Edits to a minibinder against restriction endonuclease R XbaI

The target was restriction endonuclease R XbaI from Salipiger mucosus, or possibly one domain of it.

Target sequence: MAFAALGVSAEDATNIDLHQSISRLVYRHTGTMMEEVARHCLQRAFPGAGRALIPNTVGDSPKKFEIDCLVEDTDAIEIKWRDATTDGDHVRKEAQRVEATRDAGYTPVRLMFFEPKRPSAIRIQKNLAAHYRGVGGSYHKGDDAFRFIREQTGIDLRTILQEQPTVH

Starting binder sequence: MRRRRRRSRREVEELARELVREFRRELDRIVENYRRTGDREELERELDELSRSFIKELFRIFDELR

The predicted pose of the binder on its target:
Amino acid sequence: MAFAALGVSAEDATNIDLHQSISRLVYRHTGTMMEEVARHCLQRAFPGAGRALIPNTVGDSPKKFEIDCLVEDTDAIEIKWRDATTDGDHVRKEAQRVEATRDAGYTPVRLMFFEPKRPSAIRIQKNLAAHYRGVGGSYHKGDDAFRFIREQTGIDLRTILQEQPTVH
Amino acid sequence: MRRRRRRSRREVEELARELVREFRRELDRIVENYRRTGDREELERELDELSRSFIKELFRIFDELR
Repeated sequence: MAFAALGVSAEDATNIDLHQSISRLVYRHTGTMMEEVARHCLQRAFPGAGRALIPNTVGDSPKKFEIDCLVEDTDAIEIKWRDATTDGDHVRKEAQRVEATRDAGYTPVRLMFFEPKRPSAIRIQKNLAAHYRGVGGSYHKGDDAFRFIREQTGIDLRTILQEQPTVH
Repeated sequence: MRRRRRRSRREVEELARELVREFRRELDRIVENYRRTGDREELERELDELSRSFIKELFRIFDELR
């Protein structure tokens, strides 16, 4: 195994796997939870807002795309709290989703409540952001995503979720 | 009894921040329990339960904003 080749003991390798497994599960659960929080914020400001299905006008698979939150039959919002994928097939599907959203008569909006850090993820997200803007949509990352929610709903999720420094 | 208690945005935000701190403490307890038992199904069940409770309590707090 790669860990043994690096001089990591069998006990250390098991501990590394356990930490990585815990981190992934916690990250997935908190990401899903926070997507629901953002959706509920929008639903409080706009009671008819929620998940919606639109036809895939660009390809055959999938037959429909699910919108994370459609607000007032206008803004079709995608909500991300997890790290951005670098998978090429996933990127192509996201571009198809943006086009299908425009074809349905909605404005594509993407909220990324984080800043991608890996160079490949940054480049992919730059291209995706340009695609959103090119069809009249918008792409908001980091502080801009929190600002979008505050401006739309009056709820300051950034302040609520911000930890106080525990140093010292 | 009266309708919902009205609170300022600052008060609601302070209550929500306390809830976030409680969430983090419970999350730490759940993770530590998993380290002792290795029970992945229990970990996932407890995480799901914590997430649902957090959402419920958070929006109860938001209901007091008005």

All structures and all changes in binding described here were computed, and none was checked by measurement.

The first variant, R17L, was a predicted downgrade to binding. In the starting design, R17 on the binder's first helix hydrogen-bonded to the backbone of target T159 and packed against target I160. A leucine side chain cannot form that bond, but the variant could not be placed on the target with confidence, so its contacts are unknown. The starting design remained the template, the best design so far and the basis for further edits.

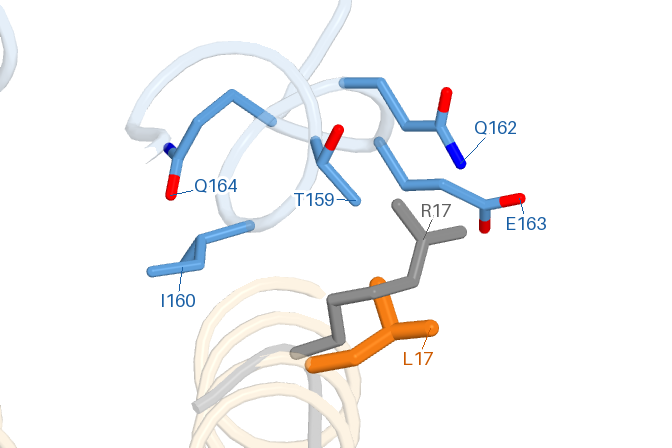
R17L near target T159, I160 and E163, with the old side chain gray, the new one orange and the target's residues blue. Throughout, dashed lines are the polar contacts of just the one model drawn; only those that persist from model to model count as bonds in the text.

Relative to the template, E44D made a far better predicted binder. E44, on the second helix, had only grazed target L25 and H29. The shorter aspartate packed against L25, formed a salt bridge with target R28 and hydrogen-bonded to H29, while binder Y34 gained a hydrogen bond to target S21. Since the charge was unchanged, the benefit probably came from better placement of the carboxylate. E44D was carried forward.

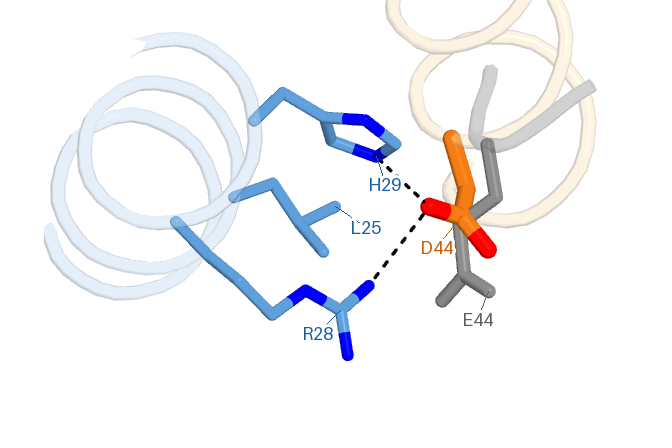
E44D with target L25, R28 and H29.

In simulations of the complex, the R40E+I55K variant was predicted to bind more favorably than the template. Binder R40 had sat close to the like charge of target R24. Glutamate turned this into a salt bridge, kept the hydrogen bond to target S21 and packed against target L25. Farther along the second helix, K55 preserved the isoleucine's packing on target M33 and E36 and added a salt bridge to E36. Both edits complemented a nearby charge, although their contributions could not be separated. Both joined E44D in the template.

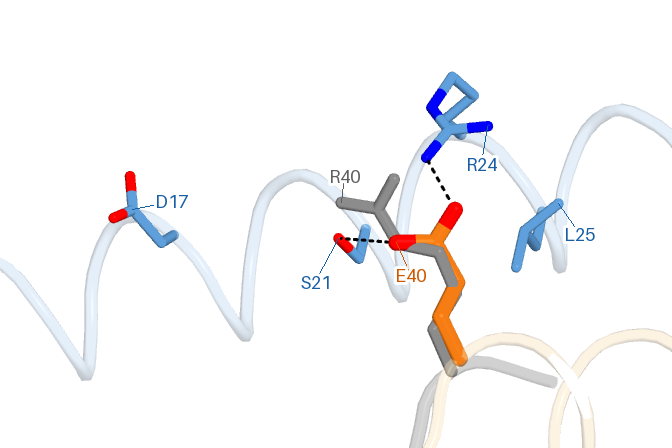
R40E with target D17, S21, R24 and L25.

L47R amounted to a large predicted setback. L47, on the second helix, had packed against target L25, V26 and H29, whereas arginine kept only H29. Binder V31 and R35 also lost their packing on target I22, and new contacts appeared near the target's N terminus. A long, charged side chain probably suited this largely nonpolar patch poorly, and the edit was dropped.

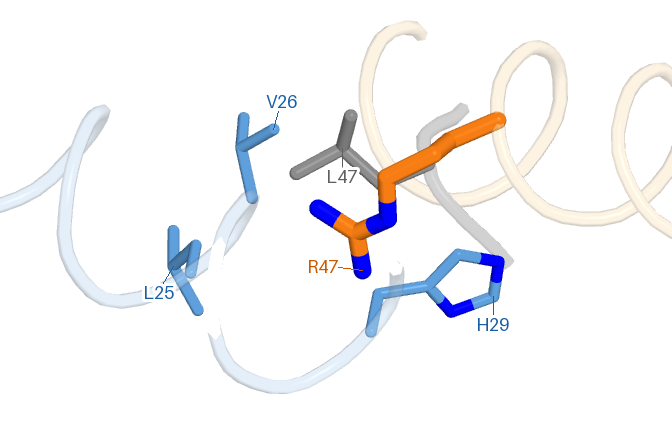
L47R with target L25, V26 and H29.

L27Q+Y34F, both on the first helix, was predicted to be neutral for binding. L27 had packed against target V26, while glutamine only brushed V26 and T30. F34 retained the tyrosine's packing on target L18, S21 and I22 but lacked the hydroxyl that had bonded to S21. That bond thus appeared dispensable with the ring still in place. The template was unchanged.

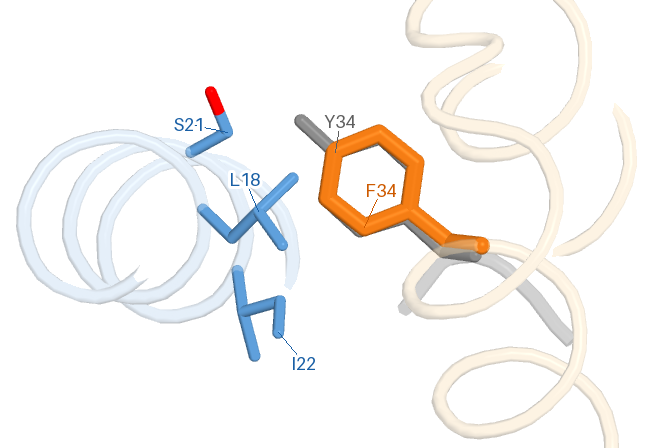
Y34F with target L18, S21 and I22.

Compared with the template, Y34F+F59V gave an equivalent predicted binder and was not adopted. F34 again kept the ring contacts without the hydrogen bond. On the second helix, F59 had covered target V37 and H40, and the smaller valine reached only H40. Binder E40 lost its bond to target S21 and binder K55 its packing on target M33, but binder F62 gained contact with target L157, which may have offset these losses.

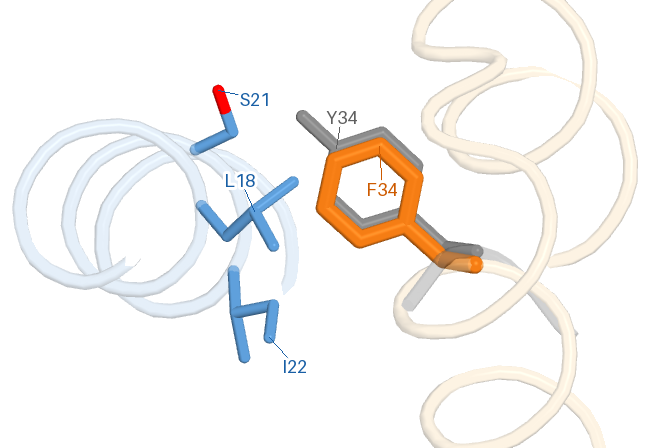
Y34F beside target L18, S21 and I22.

The F54Y variant was modelled as binding about as favorably as the template. F54, on the second helix, had packed against target M33, but the more polar tyrosine made no lasting target contact. Binder L58 also lost target V37, while binder F59 and F62 picked up target E36 and L157, respectively. The interface seemed able to redistribute its packing, and F54 was retained.

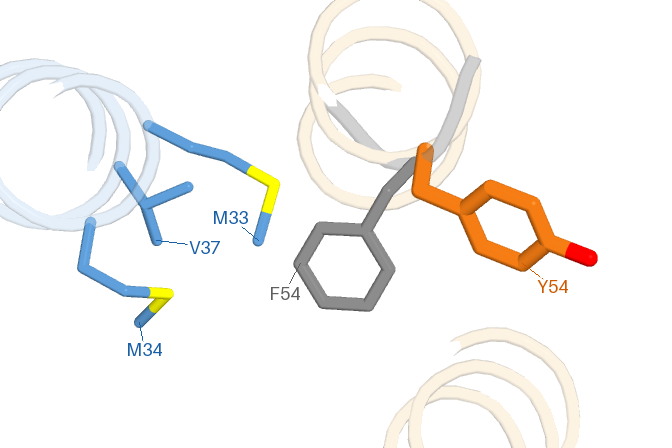
F54Y near target M33, M34 and V37.

For L58V+F59N, the prediction was a large setback, and the pair was discarded. In the template, both second-helix residues packed against target V37, and F59 also lay against target H40. The variant had no reliable bound structure. Shortening one side chain while making its neighbor small and polar may have left V37 without nonpolar cover. Valine had been tolerated at 59 in another pairing, but neither of these edits was tested alone.

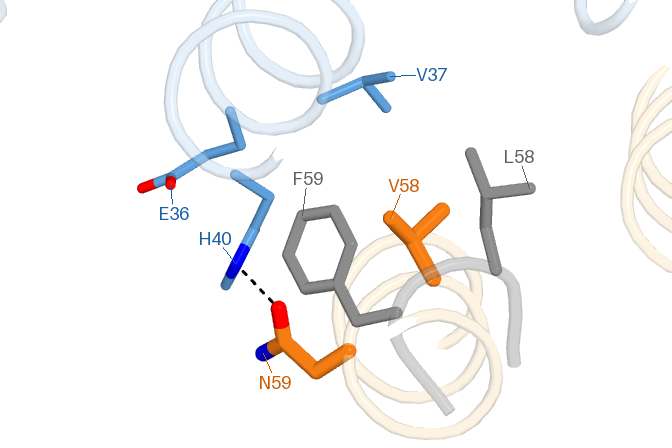
L58V+F59N near target E36, V37 and H40.

L27Q on its own was a neutral edit in the predictions. The leucine's packing on target V26 gave way to a hydrogen bond between glutamine and target T30. With both a nonpolar and a polar partner within reach, this position apparently accepted either kind of side chain. The template kept L27.

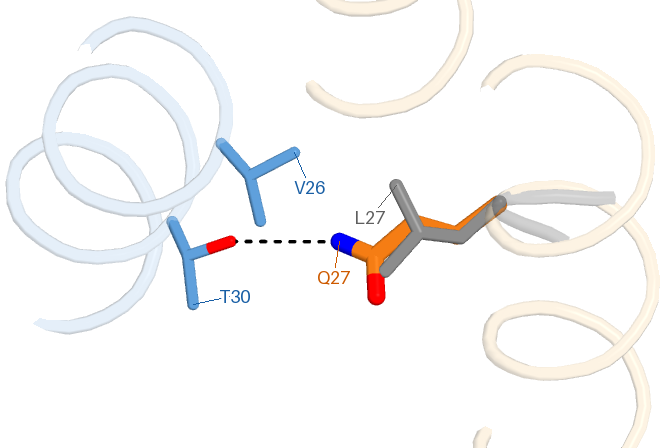
L27Q with target V26 and T30.

R17L+F23W produced a poorer predicted binder than the template and was set aside. R17, which in this template packed on target I160 without the earlier bond to T159, became a leucine touching target I160 and E163. W23, also on the first helix, kept the phenylalanine's contacts with target T30 and M33. These contacts did not explain the decline. R17L was the likelier cause, having also fared worse alone, though a cost from W23 could not be excluded.

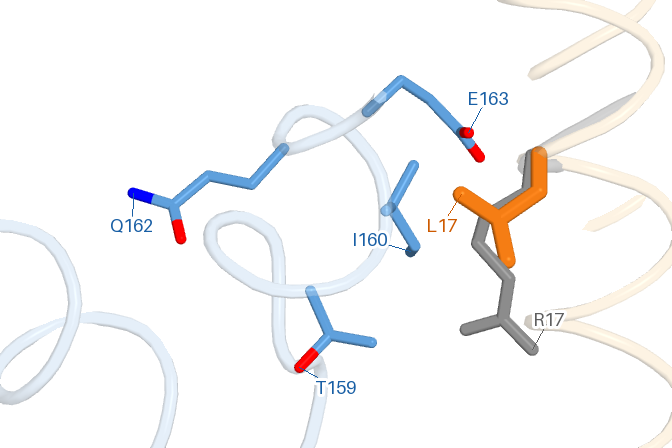
R17L with target T159, I160, Q162 and E163.

In the simulated complex, the E13I variant was predicted to bind about as well as the template. E13, on the first helix, had lain near the like charge of target D156. Isoleucine removed that pairing and packed against target I160. Although both changes looked chemically favorable, they brought no clear gain, and the edit was not kept.

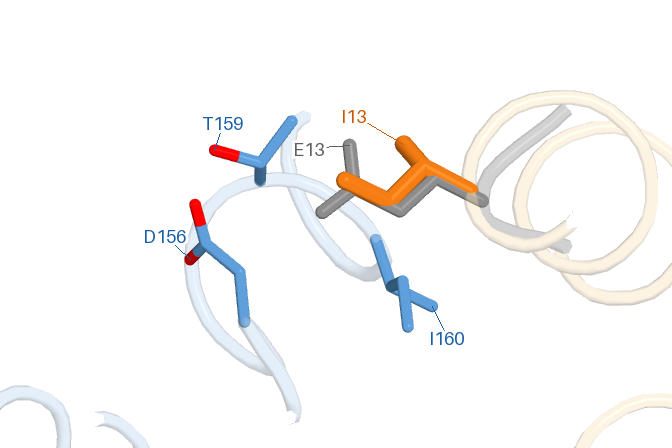
E13I with target D156, T159 and I160.

The computed result for E13I+F59V was a neutral change. I13 again exchanged the unfavorable charge near target D156 for packing on target I160, and V59 kept target H40 while losing V37. As in the earlier V59 variant, binder F62 gained target L157 and binder K55 lost target M33. A full aromatic ring at 59 therefore seemed unnecessary. The template stayed as it was.

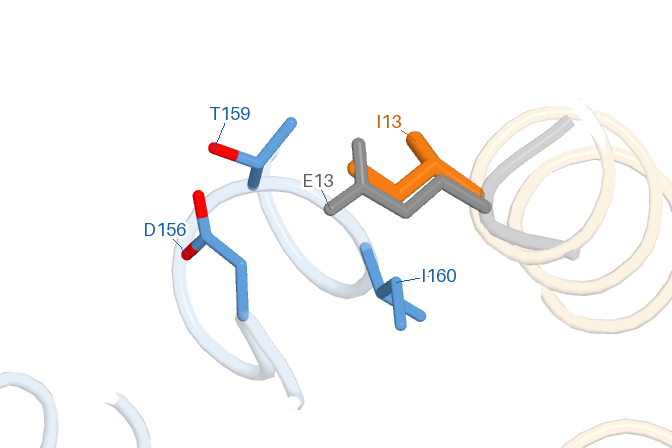
E13I beside target D156, T159 and I160.

L43M was predicted to be neither an upgrade nor a downgrade. Methionine packed against target I22 and L25, as the second-helix leucine had, although binder E40 lost its hydrogen bond to target S21. A flexible nonpolar side chain of similar size evidently filled the same role. L43 remained in the template.

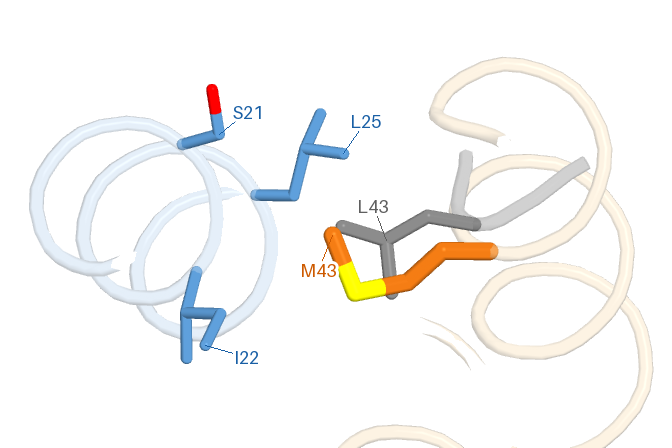
L43M with target S21, I22 and L25.

Relative to the template, R21D+L65I yielded an equivalent predicted binder and was not carried forward. Binder position 21, on the first helix, had no persistent target contact as arginine or aspartate, which probably explains why the charge reversal was tolerated. In the binder's C-terminal loop, I65 preserved the leucine's packing and backbone hydrogen bond with target R44. It also reached target I155, without evident benefit.

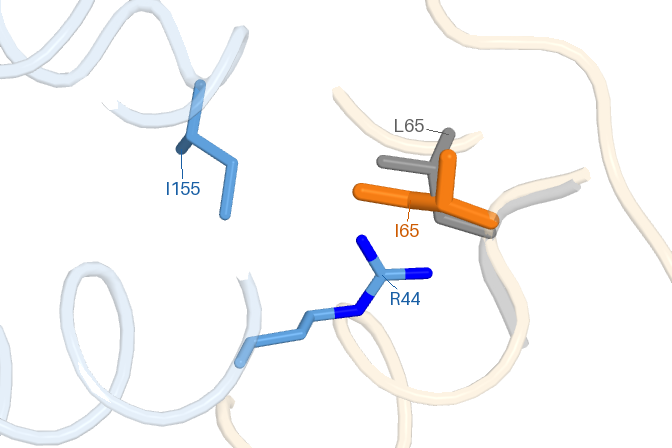
L65I with target R44 and I155.

The A16L variant was modelled as binding less favorably than the template. Both alanine and leucine at this first-helix position packed against target I160, but with leucine the binder shifted on the target. Binder R6 and R7 came into contact with target R44, placing R6 near a like charge, while binder R35 lost target I22 and binder S51 lost target M33. The larger side chain probably did not fit in the original orientation, and A16 was kept.

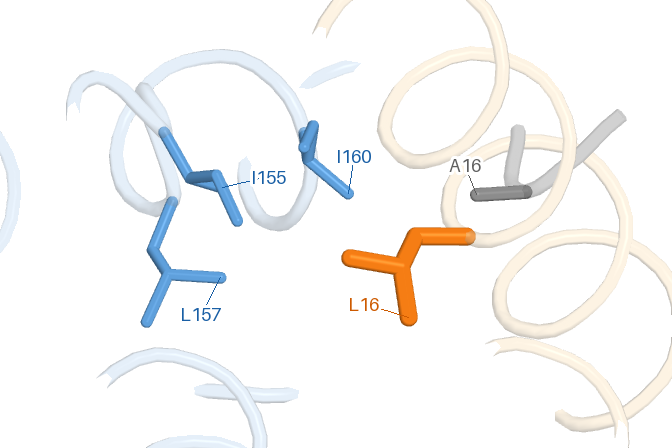
A16L with target I155, L157 and I160.

R9A+F54V came out as a neutral change in predicted binding. R9, on the first helix, had packed against target G154 and hydrogen-bonded to its backbone, whereas alanine scarcely reached it. V54 maintained the phenylalanine's contact with target M33. Binder K55 lost M33, but binder F59, F62 and L65 gained target E36, L157 and I155, respectively. Neither large side chain appeared essential, and the template was unchanged.

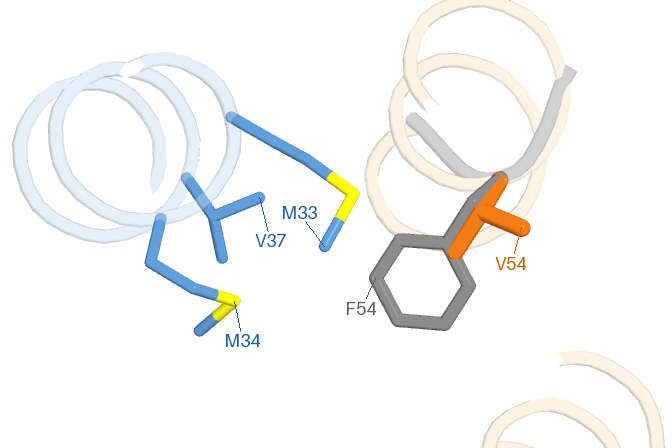
F54V with target M33, M34 and V37.

E40R+L47F was a predicted downgrade and was not adopted. Restoring arginine at binder position 40 kept the packing on target L25 but removed the salt bridge to target R24 and the bond to S21, and it put a positive charge near target R28. F47 touched target V26 and H29 but lost the leucine's contact with L25. Binder D44 also lost its packing on L25 and its salt bridge to R28. Disruption of these charge pairs was a plausible cause, although the bulkier ring at 47 may have contributed.

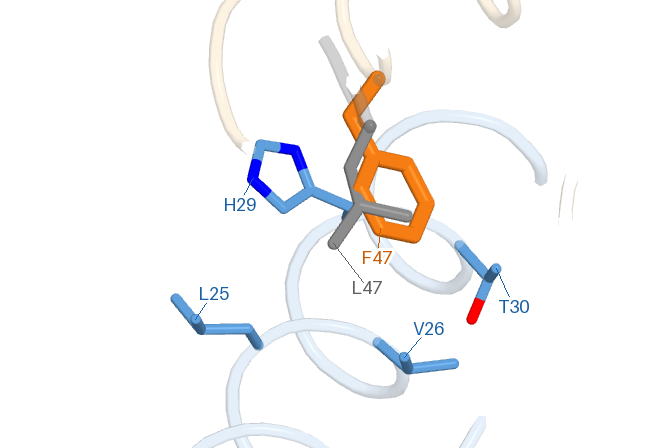
L47F with target L25, V26, H29 and T30.

The best design overall carried R40E, E44D and I55K. It was predicted to bind far better than the starting design, and its interface was modelled with confidence.

Final binder sequence: MRRRRRRSRREVEELARELVREFRRELDRIVENYRRTGDEEELDRELDELSRSFKKELFRIFDELR

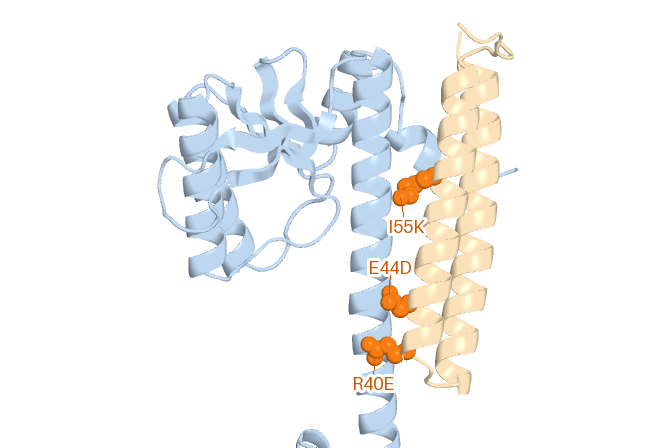
The whole final complex, with the target pale blue, the binder pale orange and the side chains that differ from the start shown as orange spheres.

The predictions favored a binder whose two helices combine nonpolar packing with well-placed charges. The clearest gain came from a short acidic side chain at binder position 44, facing target R28 and H29. An acid at 40 opposite target R24 and a lysine at 55 opposite target E36 were favored as a pair. The nonpolar contacts were best served by leucine at 47 against target L25, V26 and H29, a small residue at 16 against target I160, and hydrophobic cover of target V37 from 58 and 59. Arginine was preferred to leucine at 17.

Binder F23 against target T30 and M33, a ring at 34 against target L18 and I22, and F62 against target I155 and I160 also formed part of the interface, though their necessity was not tested. Binder positions 9, 13, 21, 27, 43, 54 and 65 tolerated the substitutions tried, as did 34 with phenylalanine and 59 with valine, all without gain. The predictions argued against arginine at 47, added bulk at 16, leucine at 17, shrinking 58 while making 59 polar, and combining a positive charge at 40 with an aromatic ring at 47.